A tryptophan, the only one in the protein, sat on a strand at the edge of the site examined on a RelE/StbE family addiction module toxin from a Hyphomonadaceae bacterium. The rest of the site was largely helical, mixing hydrophobic and acidic side chains. The binder was a nanobody, numbered here sequentially along its chain. All structures and outcomes described were predicted computationally, and none was checked by experiment.

Target sequence: MKILWLESAYLDLIGQIDFIATQNPNAAIGQLEVIENAVDNLSHFPEIGRPRRVASTRELIIQSSPLIVVYRYKPRKKVVQIIRVLHGKQNYPK

Starting nanobody: QVQLVESGGGLVQAGGSLRLSCTASGYISGFHVMAWYRQAPGKERELVAAIFGGGNINYADSVKGRFTISRDNTKNTVSLQMDSLKPEDTAVYYCNARGFDSDGEKLRRFWGQGTQVTVSS

Predicted structure:
Amino acid sequence: MKILWLESAYLDLIGQIDFIATQNPNAAIGQLEVIENAVDNLSHFPEIGRPRRVASTRELIIQSSPLIVVYRYKPRKKVVQIIRVLHGKQNYPK
Amino acid sequence: QVQLVESGGGLVQAGGSLRLSCTASGYISGFHVMAWYRQAPGKERELVAAIFGGGNINYADSVKGRFTISRDNTKNTVSLQMDSLKPEDTAVYYCNARGFDSDGEKLRRFWGQGTQVTVSS
């Protein structure tokens, strides 16, 4: 399975990582690697993310990260498109 | 096609210094993160230092105060100045770069072939 990052997702990721880096550069690199590894896993298990009803997209919830990856799986093209990287877990209770 | 080429590795006595350099050849729209990793025999690859597009820098705790990462965006070059070297720093050092291709559709990750650093006691 091929992973393709849309520019919106790449800019999301870099912006989130740069913000973390202003606070804790060690944490920023750790989060970047966590996200990269989680996205690489989608090449093997493209359907593990939570489906979204309207947009034919899925959300990958990452236990060790406050970041959420929004992606689309295109099985006929054998492609996973990374659409957005959102910060969702920081404000969620526990 | 982009290639990362490392140089500057070698054999050095403990307490000595080396400067690693890594230059990207080919075209990409720019690198947003450039980093050095190292791998000692029988160990997993570990991050040594990273420099971000916003200017923030990360060092592994084991190298803080001894190593300095810098980059020259006009030449797509990242360097690692390694001072006060210890035998524990012996490893293959790999350059890593992450960037966005010119049409904006792909995150590209590039690895160099590695350069050996050996620190004798």
């Amino acid at each position: 399975m091929k992973i393709l990052w849309l520019e919106s997702a790449y800019l999301d990721l870099i912006g989130q990582i740069d913000f973390i880096a202003t606070q804790n550069p060690n944490a920023a690199i750790g989060q970047l690697e966590v996200i990269e590894n989680a996205v690489d896993n989608l090449s093997h298990f493209p359907e593990i993310g939570r489906p979204r009803r309207v947009a034919s997209t899925r959300e990958l919830i990452i236990q060790s990260s406050p970041l959420i990856v929004v992606y689309r799986y295109k099985p006929r093209k054998k492609v996973v498109q990374i659409i957005r990287v959102l910060h969702g877990k920081q404000n969620y209770p526990k | 096609q982009v290639q990362l080429v490392e140089s500057g590795g070698g054999l050095v006595q403990a307490g000595g210094s080396l400067r690693l350099s890594c230059t990207a050849s080919g075209y990409i729209s720019g690198f947003h993160v450039m980093a050095w990793y190292r791998q000692a025999p029988g160990k997993e690859r570990e991050l040594v230092a990273a420099i971000f597009g916003g200017g923030n820098i990360n060092y592994a705790d084991s190298v803080k105060g001894r190593f300095t990462i810098s980059r020259d965006n006009t030449k797509n070059t990242v360097s690692l100045q390694m001072d006060s070297l210890k035998p524990e720093d012996t490893a293959v050092y790999y350059c890593n770069a992450r960037g966005f291709d010119s049409d904006g559709e792909k995150l590209r990750r590039f690895w160099g072939q590695g350069t050996q650093v050996t620190v004798s006691s």

In the starting model, the nanobody's CDR1 met target Ile14 and Leu32, while its CDR2 lay across Ile17, Ala21 and the stretch from Pro25 to Ile29. CDR3 reached target Leu4, Trp5 and Tyr10 and formed salt bridges with Glu36 and Asp40. Each step altered the incumbent, the best design up to that point, and was compared with it.

Step 1 changed Gly54 to Glu in CDR2, with little predicted effect on stability. The glycine had only grazed target Asp18, whereas the glutamate rested against it, bringing two negative charges together. Nanobody His32 gained a hydrogen bond to Asp18, which may have offset the repulsion. The substitution was not kept.

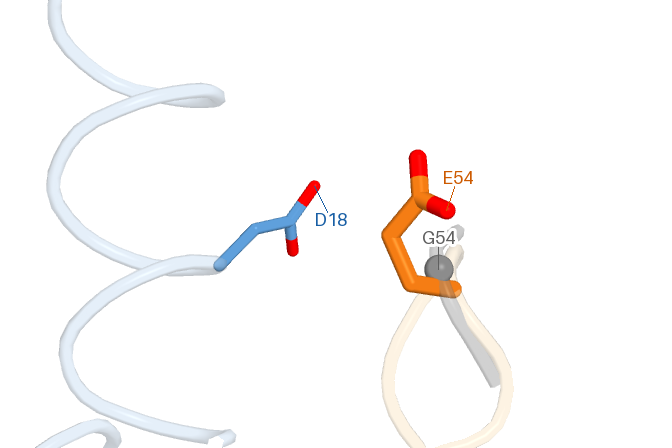
Gly54 to Glu beside target Asp18, with the old side chain in gray, the new one in orange and target residues in blue. Each close-up shows one of several predicted models, with close polar atoms joined by dashes; the text counts only contacts that most of the models share.

In step 2, Phe52 to Asp in CDR2 was predicted to destabilize the complex and was dropped. The phenylalanine had covered target Ile17, Ala28 and Ile29. The variant could not be placed reliably, but a short, charged side chain would be expected to suit this hydrophobic patch poorly.

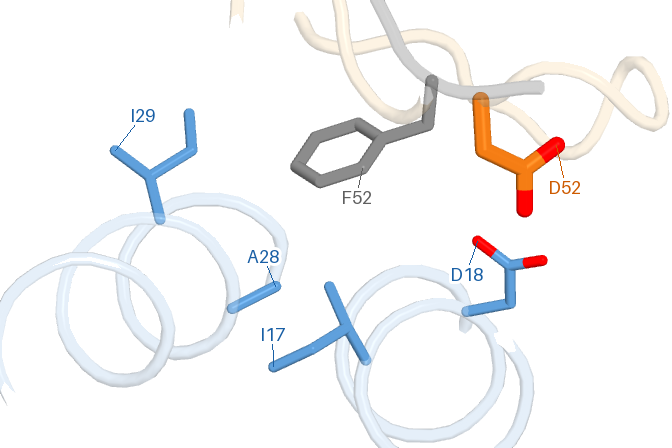
Phe52 to Asp, with target Ile17, Asp18, Ala28 and Ile29.

Step 3 combined Phe52 to Tyr with Arg98 to Lys in CDR3, and the prediction was a less stable complex. The arginine had lain against target Leu32 and formed a salt bridge with Glu36. Although the pair preserved both an aromatic ring and a positive charge, the resulting pose was uncertain, and neither substitution could be blamed alone. Both were discarded.

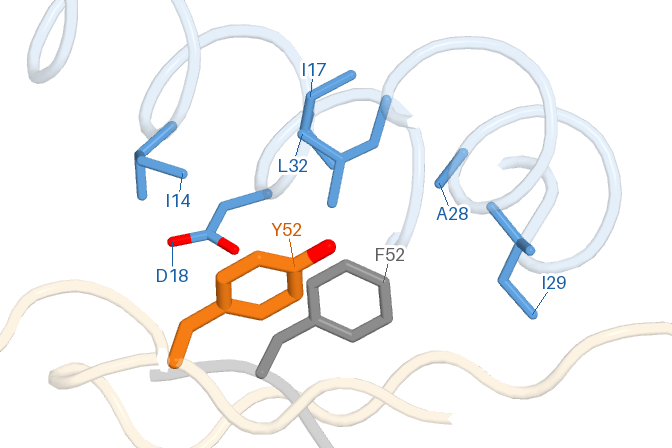
Phe52 to Tyr, with target Ile14, Ile17, Asp18, Ala28, Ile29 and Leu32.

Tyr59 to Arg, in step 4, left predicted stability about the same. This CDR2 position had made no persistent contact with the target, and the arginine merely brushed target Asn26, probably too lightly to matter. The incumbent stood.

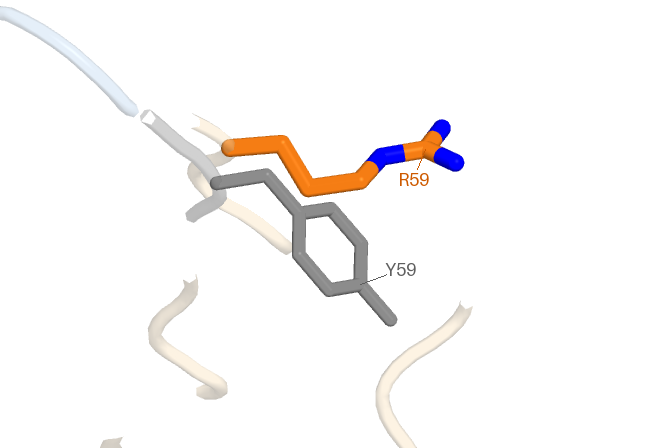
Tyr59 to Arg, with no target residue near enough to be drawn.

Step 5 paired Gly54 to Tyr with Arg98 to Lys and was predicted neither to stabilize nor to destabilize the complex. No dependable pose emerged, so it was unclear whether the tyrosine engaged target Asp18 or the lysine kept the salt bridge to Glu36. Neither was retained.

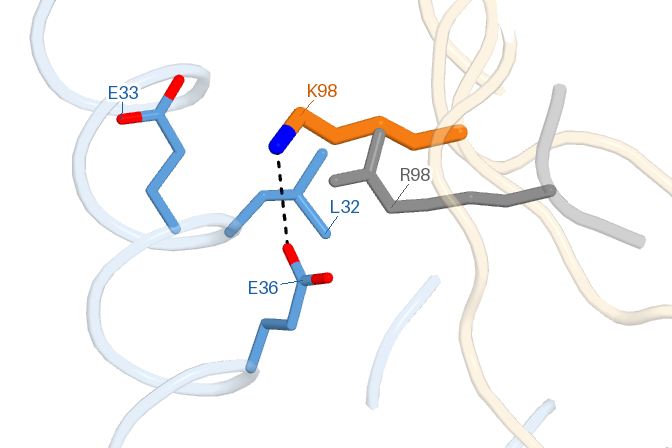
Arg98 to Lys, with target Leu32, Glu33 and Glu36.

In step 6, Asn56 to Leu in CDR2 and Glu105 to Leu in CDR3 together made no clear difference to predicted stability. The asparagine had touched target Ala21, and the glutamate had bonded to Trp5 backbone to backbone, an interaction that needs no particular side chain. The variant's placement was too uncertain to interpret, and it was set aside.

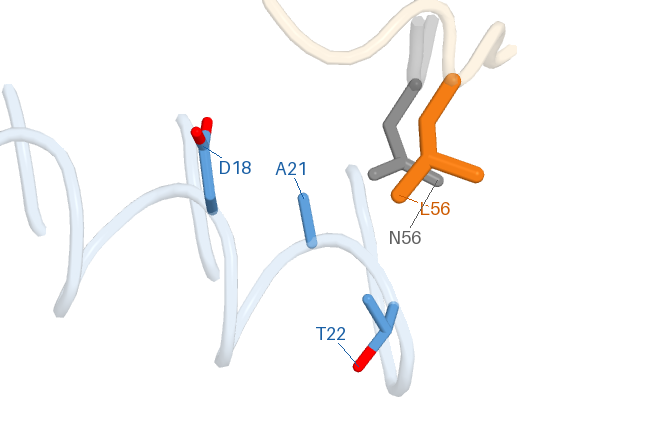
Asn56 to Leu, with target Asp18, Ala21 and Thr22.

Step 7 changed Asn56 to Thr, which was predicted to stabilize the complex greatly. Where the asparagine had met only target Ala21, the threonine contacted both Ala21 and Thr22 and hydrogen-bonded to Asp18 through its side chain and its backbone. A compact residue carrying a hydroxyl and a methyl group plausibly suited this spot, where a carboxylate adjoined small side chains.

Elsewhere, nanobody His32 gained contact with target Leu13 and Leu32, and the backbone of nanobody Phe31 bonded to Tyr10, while nanobody Arg109 lost its salt bridge to Glu36. This design became the incumbent.

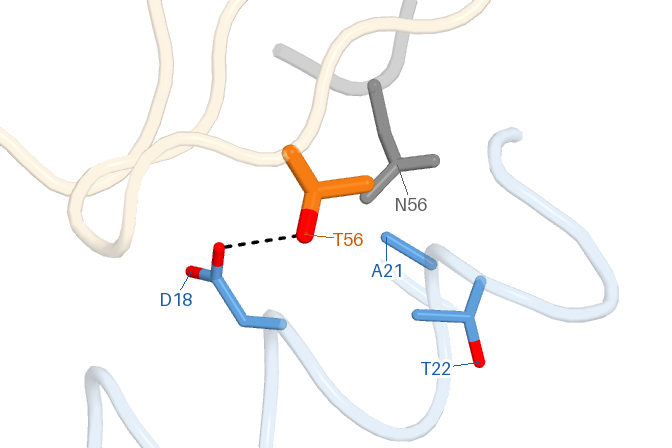
Asn56 to Thr, with target Asp18, Ala21 and Thr22.

Step 8 introduced His32 to Ile in CDR1 and Arg109 to Asn in CDR3, a pair predicted to stabilize the complex. The isoleucine kept the histidine's contacts with target Tyr10, Leu13, Ile14 and Leu32 and added Ile17, placing a fully nonpolar side chain on a hydrophobic surface. The arginine had by then only skimmed target Glu33, and the asparagine made no lasting contact.

Nanobody Arg98 shifted from target Glu36 toward Glu33, nanobody Leu107 reached target Leu32, and the bond from nanobody Phe31 to Tyr10 disappeared. Better hydrophobic packing was a plausible explanation, but the substitutions were not tried separately. Both were carried forward in the new incumbent.

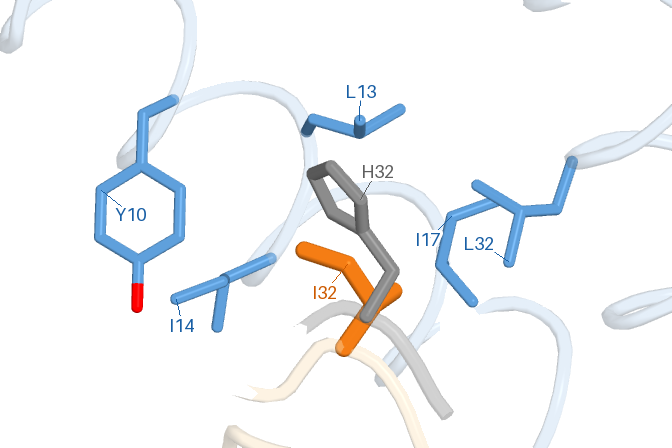
His32 to Ile, with target Tyr10, Leu13, Ile14, Ile17 and Leu32.

Predicted stability hardly moved in step 9, which changed Arg98 to Glu. The side chain still lay against target Leu32, but it gave up the salt bridge with Glu33 and brought a negative charge close to Glu36. The contacts did not explain why this was tolerated, though the result suggested that the salt bridge contributed little. Arginine was retained.

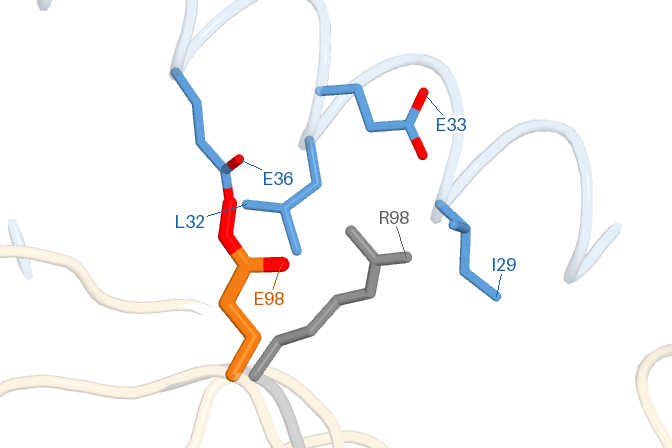
Arg98 to Glu, with target Ile29, Leu32, Glu33 and Glu36.

Phe52 to Val, in step 10, was predicted to destabilize the complex severely. The ring had spanned target Ile17, Ala21, Pro25, Ala28 and Ile29, of which the valine reached only Ala21 and Ile29. The backbone of nanobody Gly55 also lost its hydrogen bond to target Asp18, and contacts gained elsewhere did not compensate. Hydrophobicity alone was apparently insufficient without the breadth of a ring, and the variant was rejected.

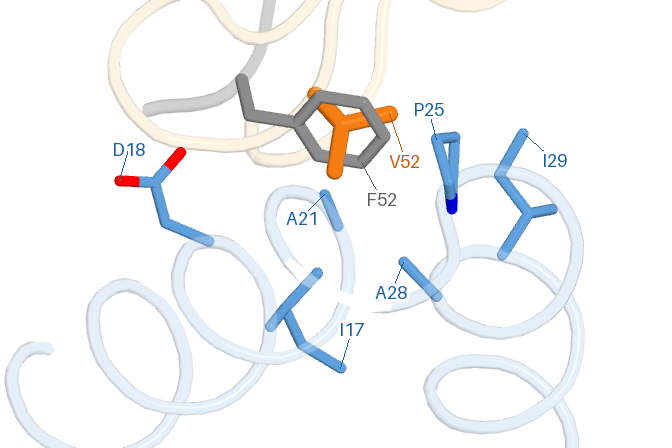
Phe52 to Val, with target Ile17, Asp18, Ala21, Pro25, Ala28 and Ile29.

Step 11 combined Ile57 to Thr in CDR2 with Ser102 to Thr in CDR3 and was predicted to destabilize the complex. Neither position touched the target consistently before or after, so the contacts offered no explanation. The pair was dropped.

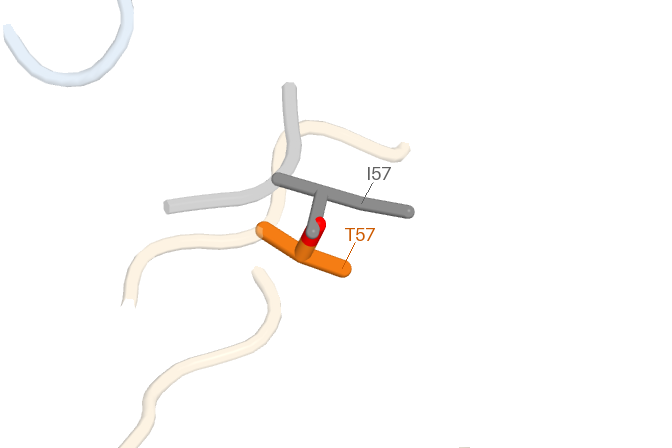
Ile57 to Thr, with no target residue close enough to appear.

In step 12, Ser102 to Thr alone was predicted to be neutral and was not kept. The residue again stayed clear of the target. This pointed to Ile57 to Thr, alone or in combination, as the source of the previous loss, perhaps through an effect on the shape of CDR2.

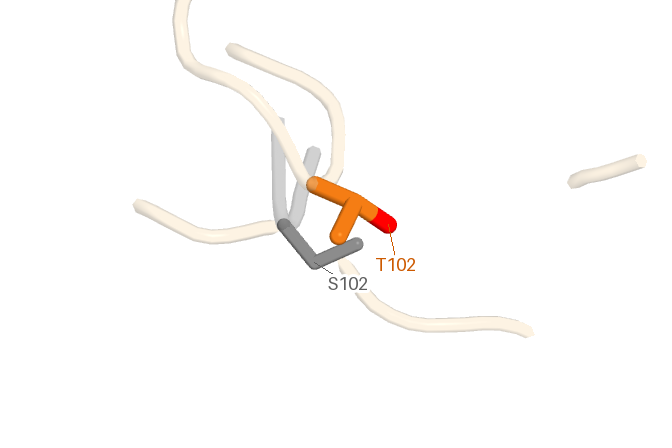
Ser102 to Thr, with no target residue within drawing range.

Step 13 joined Arg98 to Glu with Asp101 to Ser in CDR3, without appreciably changing predicted stability. Glu98 again touched target Leu32 and lay near Glu36, while nanobody position 101 remained off the interface. CDR3 gained contacts with target Trp5, Leu13 and Glu36 as nanobody Ile32 lost Tyr10 and Ile14, changes that may have balanced out. The incumbent remained.

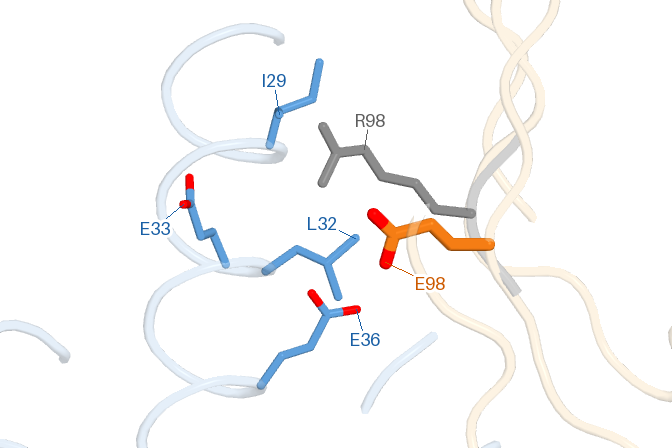
Arg98 to Glu in the double variant, with target Ile29, Leu32, Glu33 and Glu36.

Gly30 to Glu in CDR1, the substitution in step 14, brought no predicted gain or loss. The glutamate rested against target Tyr10, which the glycine had scarcely reached, but nanobody Ile32 lost contact with the same ring. One contact seemed to have replaced another, and glycine was kept.

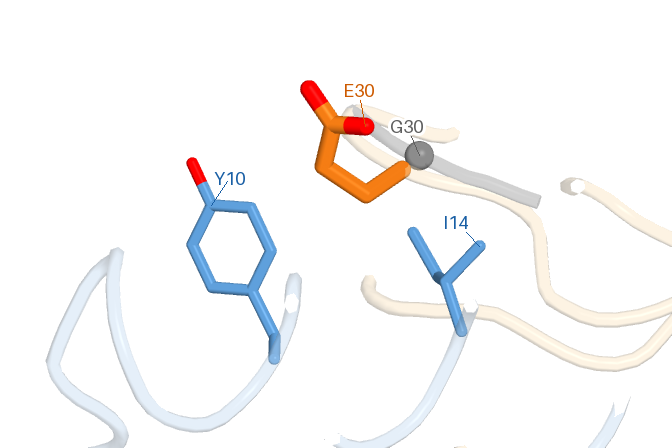
Gly30 to Glu, with target Tyr10 and Ile14.

Step 15 changed Thr56 to Lys, and the model predicted a destabilized complex. The lysine preserved the backbone hydrogen bond to target Asp18 and the contacts with Ala21 and Thr22, but not the side-chain hydrogen bond. Despite its complementary charge, it formed no salt bridge with Asp18. The short, well-placed hydroxyl therefore appeared to matter, although nanobody Ile32 also lost contact with target Ile14. Threonine stayed.

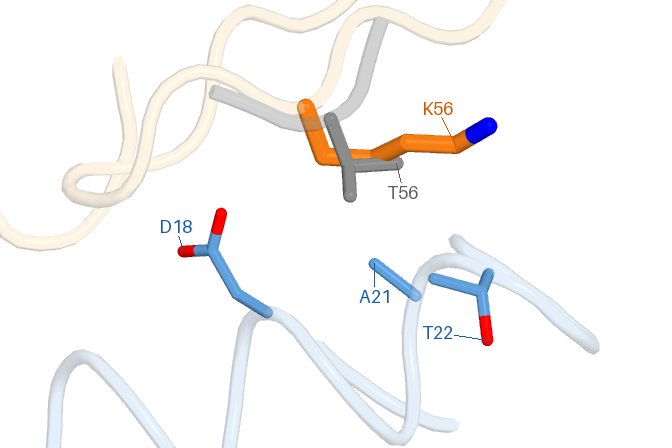
Thr56 to Lys, with target Asp18, Ala21 and Thr22.

In step 16, Gly30 to Asp left the complex about as stable as the incumbent in the prediction. Unlike the glycine, the aspartate hydrogen-bonded to target Tyr10 and lay against both Tyr10 and Ile14. Nanobody Ile32 lost those same partners, again suggesting an exchange with no net benefit. The substitution was not adopted.

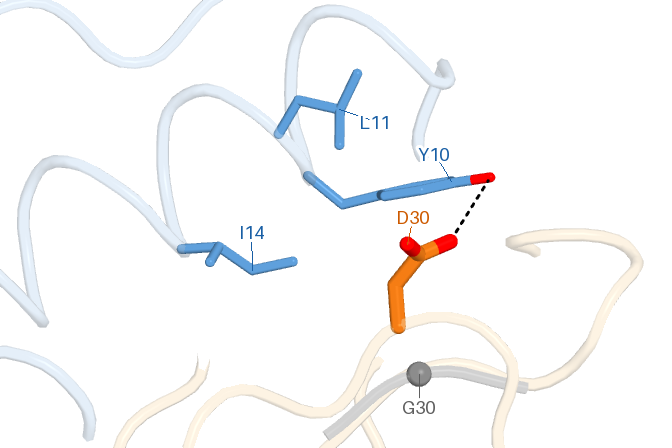
Gly30 to Asp, with target Tyr10, Leu11 and Ile14.

Step 17 made Phe52 to Tyr on its own, with essentially no predicted change in stability. The ring still covered target Ile17, Ala21, Ala28 and Ile29, exchanging Pro25 for Asp18. This supported the inference that the patch suited an aromatic side chain. It did not settle the cause of the loss in step 3, which had involved a different incumbent. Phenylalanine was retained.

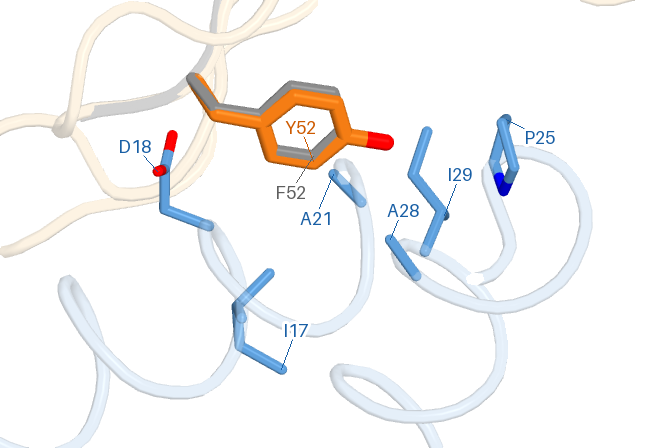
Phe52 to Tyr, with target Ile17, Asp18, Ala21, Pro25, Ala28 and Ile29.

For Lys106 to Tyr in CDR3, in step 18, the predicted effect was negligible. The lysine had been in marginal contact with target Asp40, whereas the tyrosine lay against Glu36 and hydrogen-bonded to it. Nanobody Arg98 regained its salt bridge to Glu36, but nanobody Ile32 lost target Tyr10 and Ile14, possibly cancelling the gains. The incumbent was unchanged.

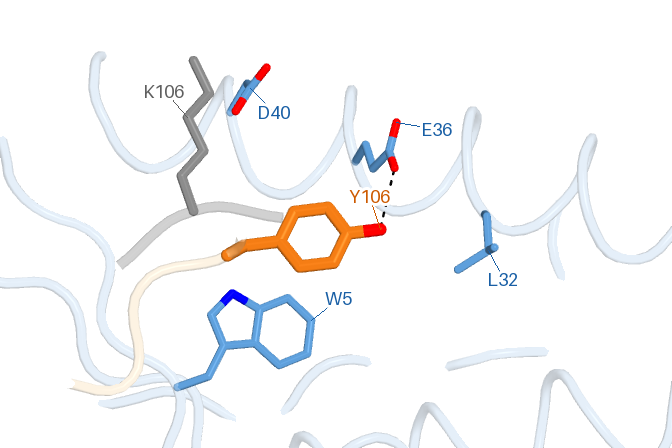
Lys106 to Tyr, with target Trp5, Leu32, Glu36 and Asp40.

The best design overall was that of step 8, carrying His32 to Ile, Asn56 to Thr and Arg109 to Asn. Its complex was predicted to be far more stable than the starting one, and its interface was modelled with confidence.

Final nanobody: QVQLVESGGGLVQAGGSLRLSCTASGYISGFIVMAWYRQAPGKERELVAAIFGGGTINYADSVKGRFTISRDNTKNTVSLQMDSLKPEDTAVYYCNARGFDSDGEKLRNFWGQGTQVTVSS

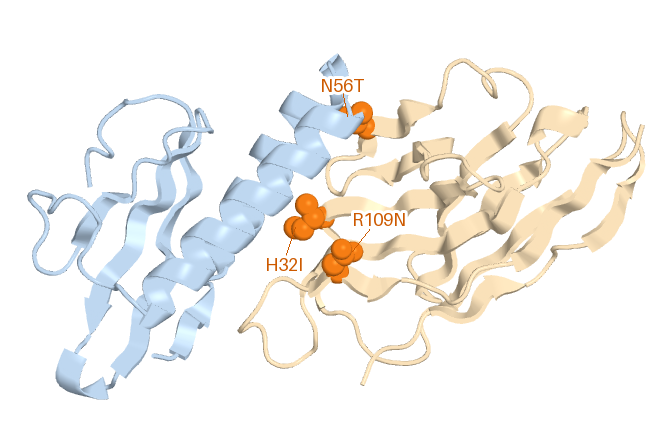
The whole final complex, with the target in pale blue, the nanobody in pale orange and the side chains that differ from the start as orange spheres.

Against this target, the predictions favored an interface centered on the helices. They called for an aromatic ring at nanobody position 52, over target Ile17, Ala21, Ala28 and Ile29, and for threonine at position 56, whose hydroxyl joined the backbone of nanobody residues 54 to 56 in bonding to target Asp18. Isoleucine at nanobody position 32 suited the hydrophobic surface from target Tyr10 to Ile17 and Leu32, although its benefit was seen only together with Asn109. Nanobody Leu47, Asn58, Arg98, Phe100, Glu105 and Leu107 completed the interface, but the charge at position 98 appeared dispensable, and added contacts from positions 30 and 106 brought no net gain. The predictions argued against a small or charged side chain at position 52, lysine at position 56 and, less certainly, threonine in place of the nanobody's Ile57.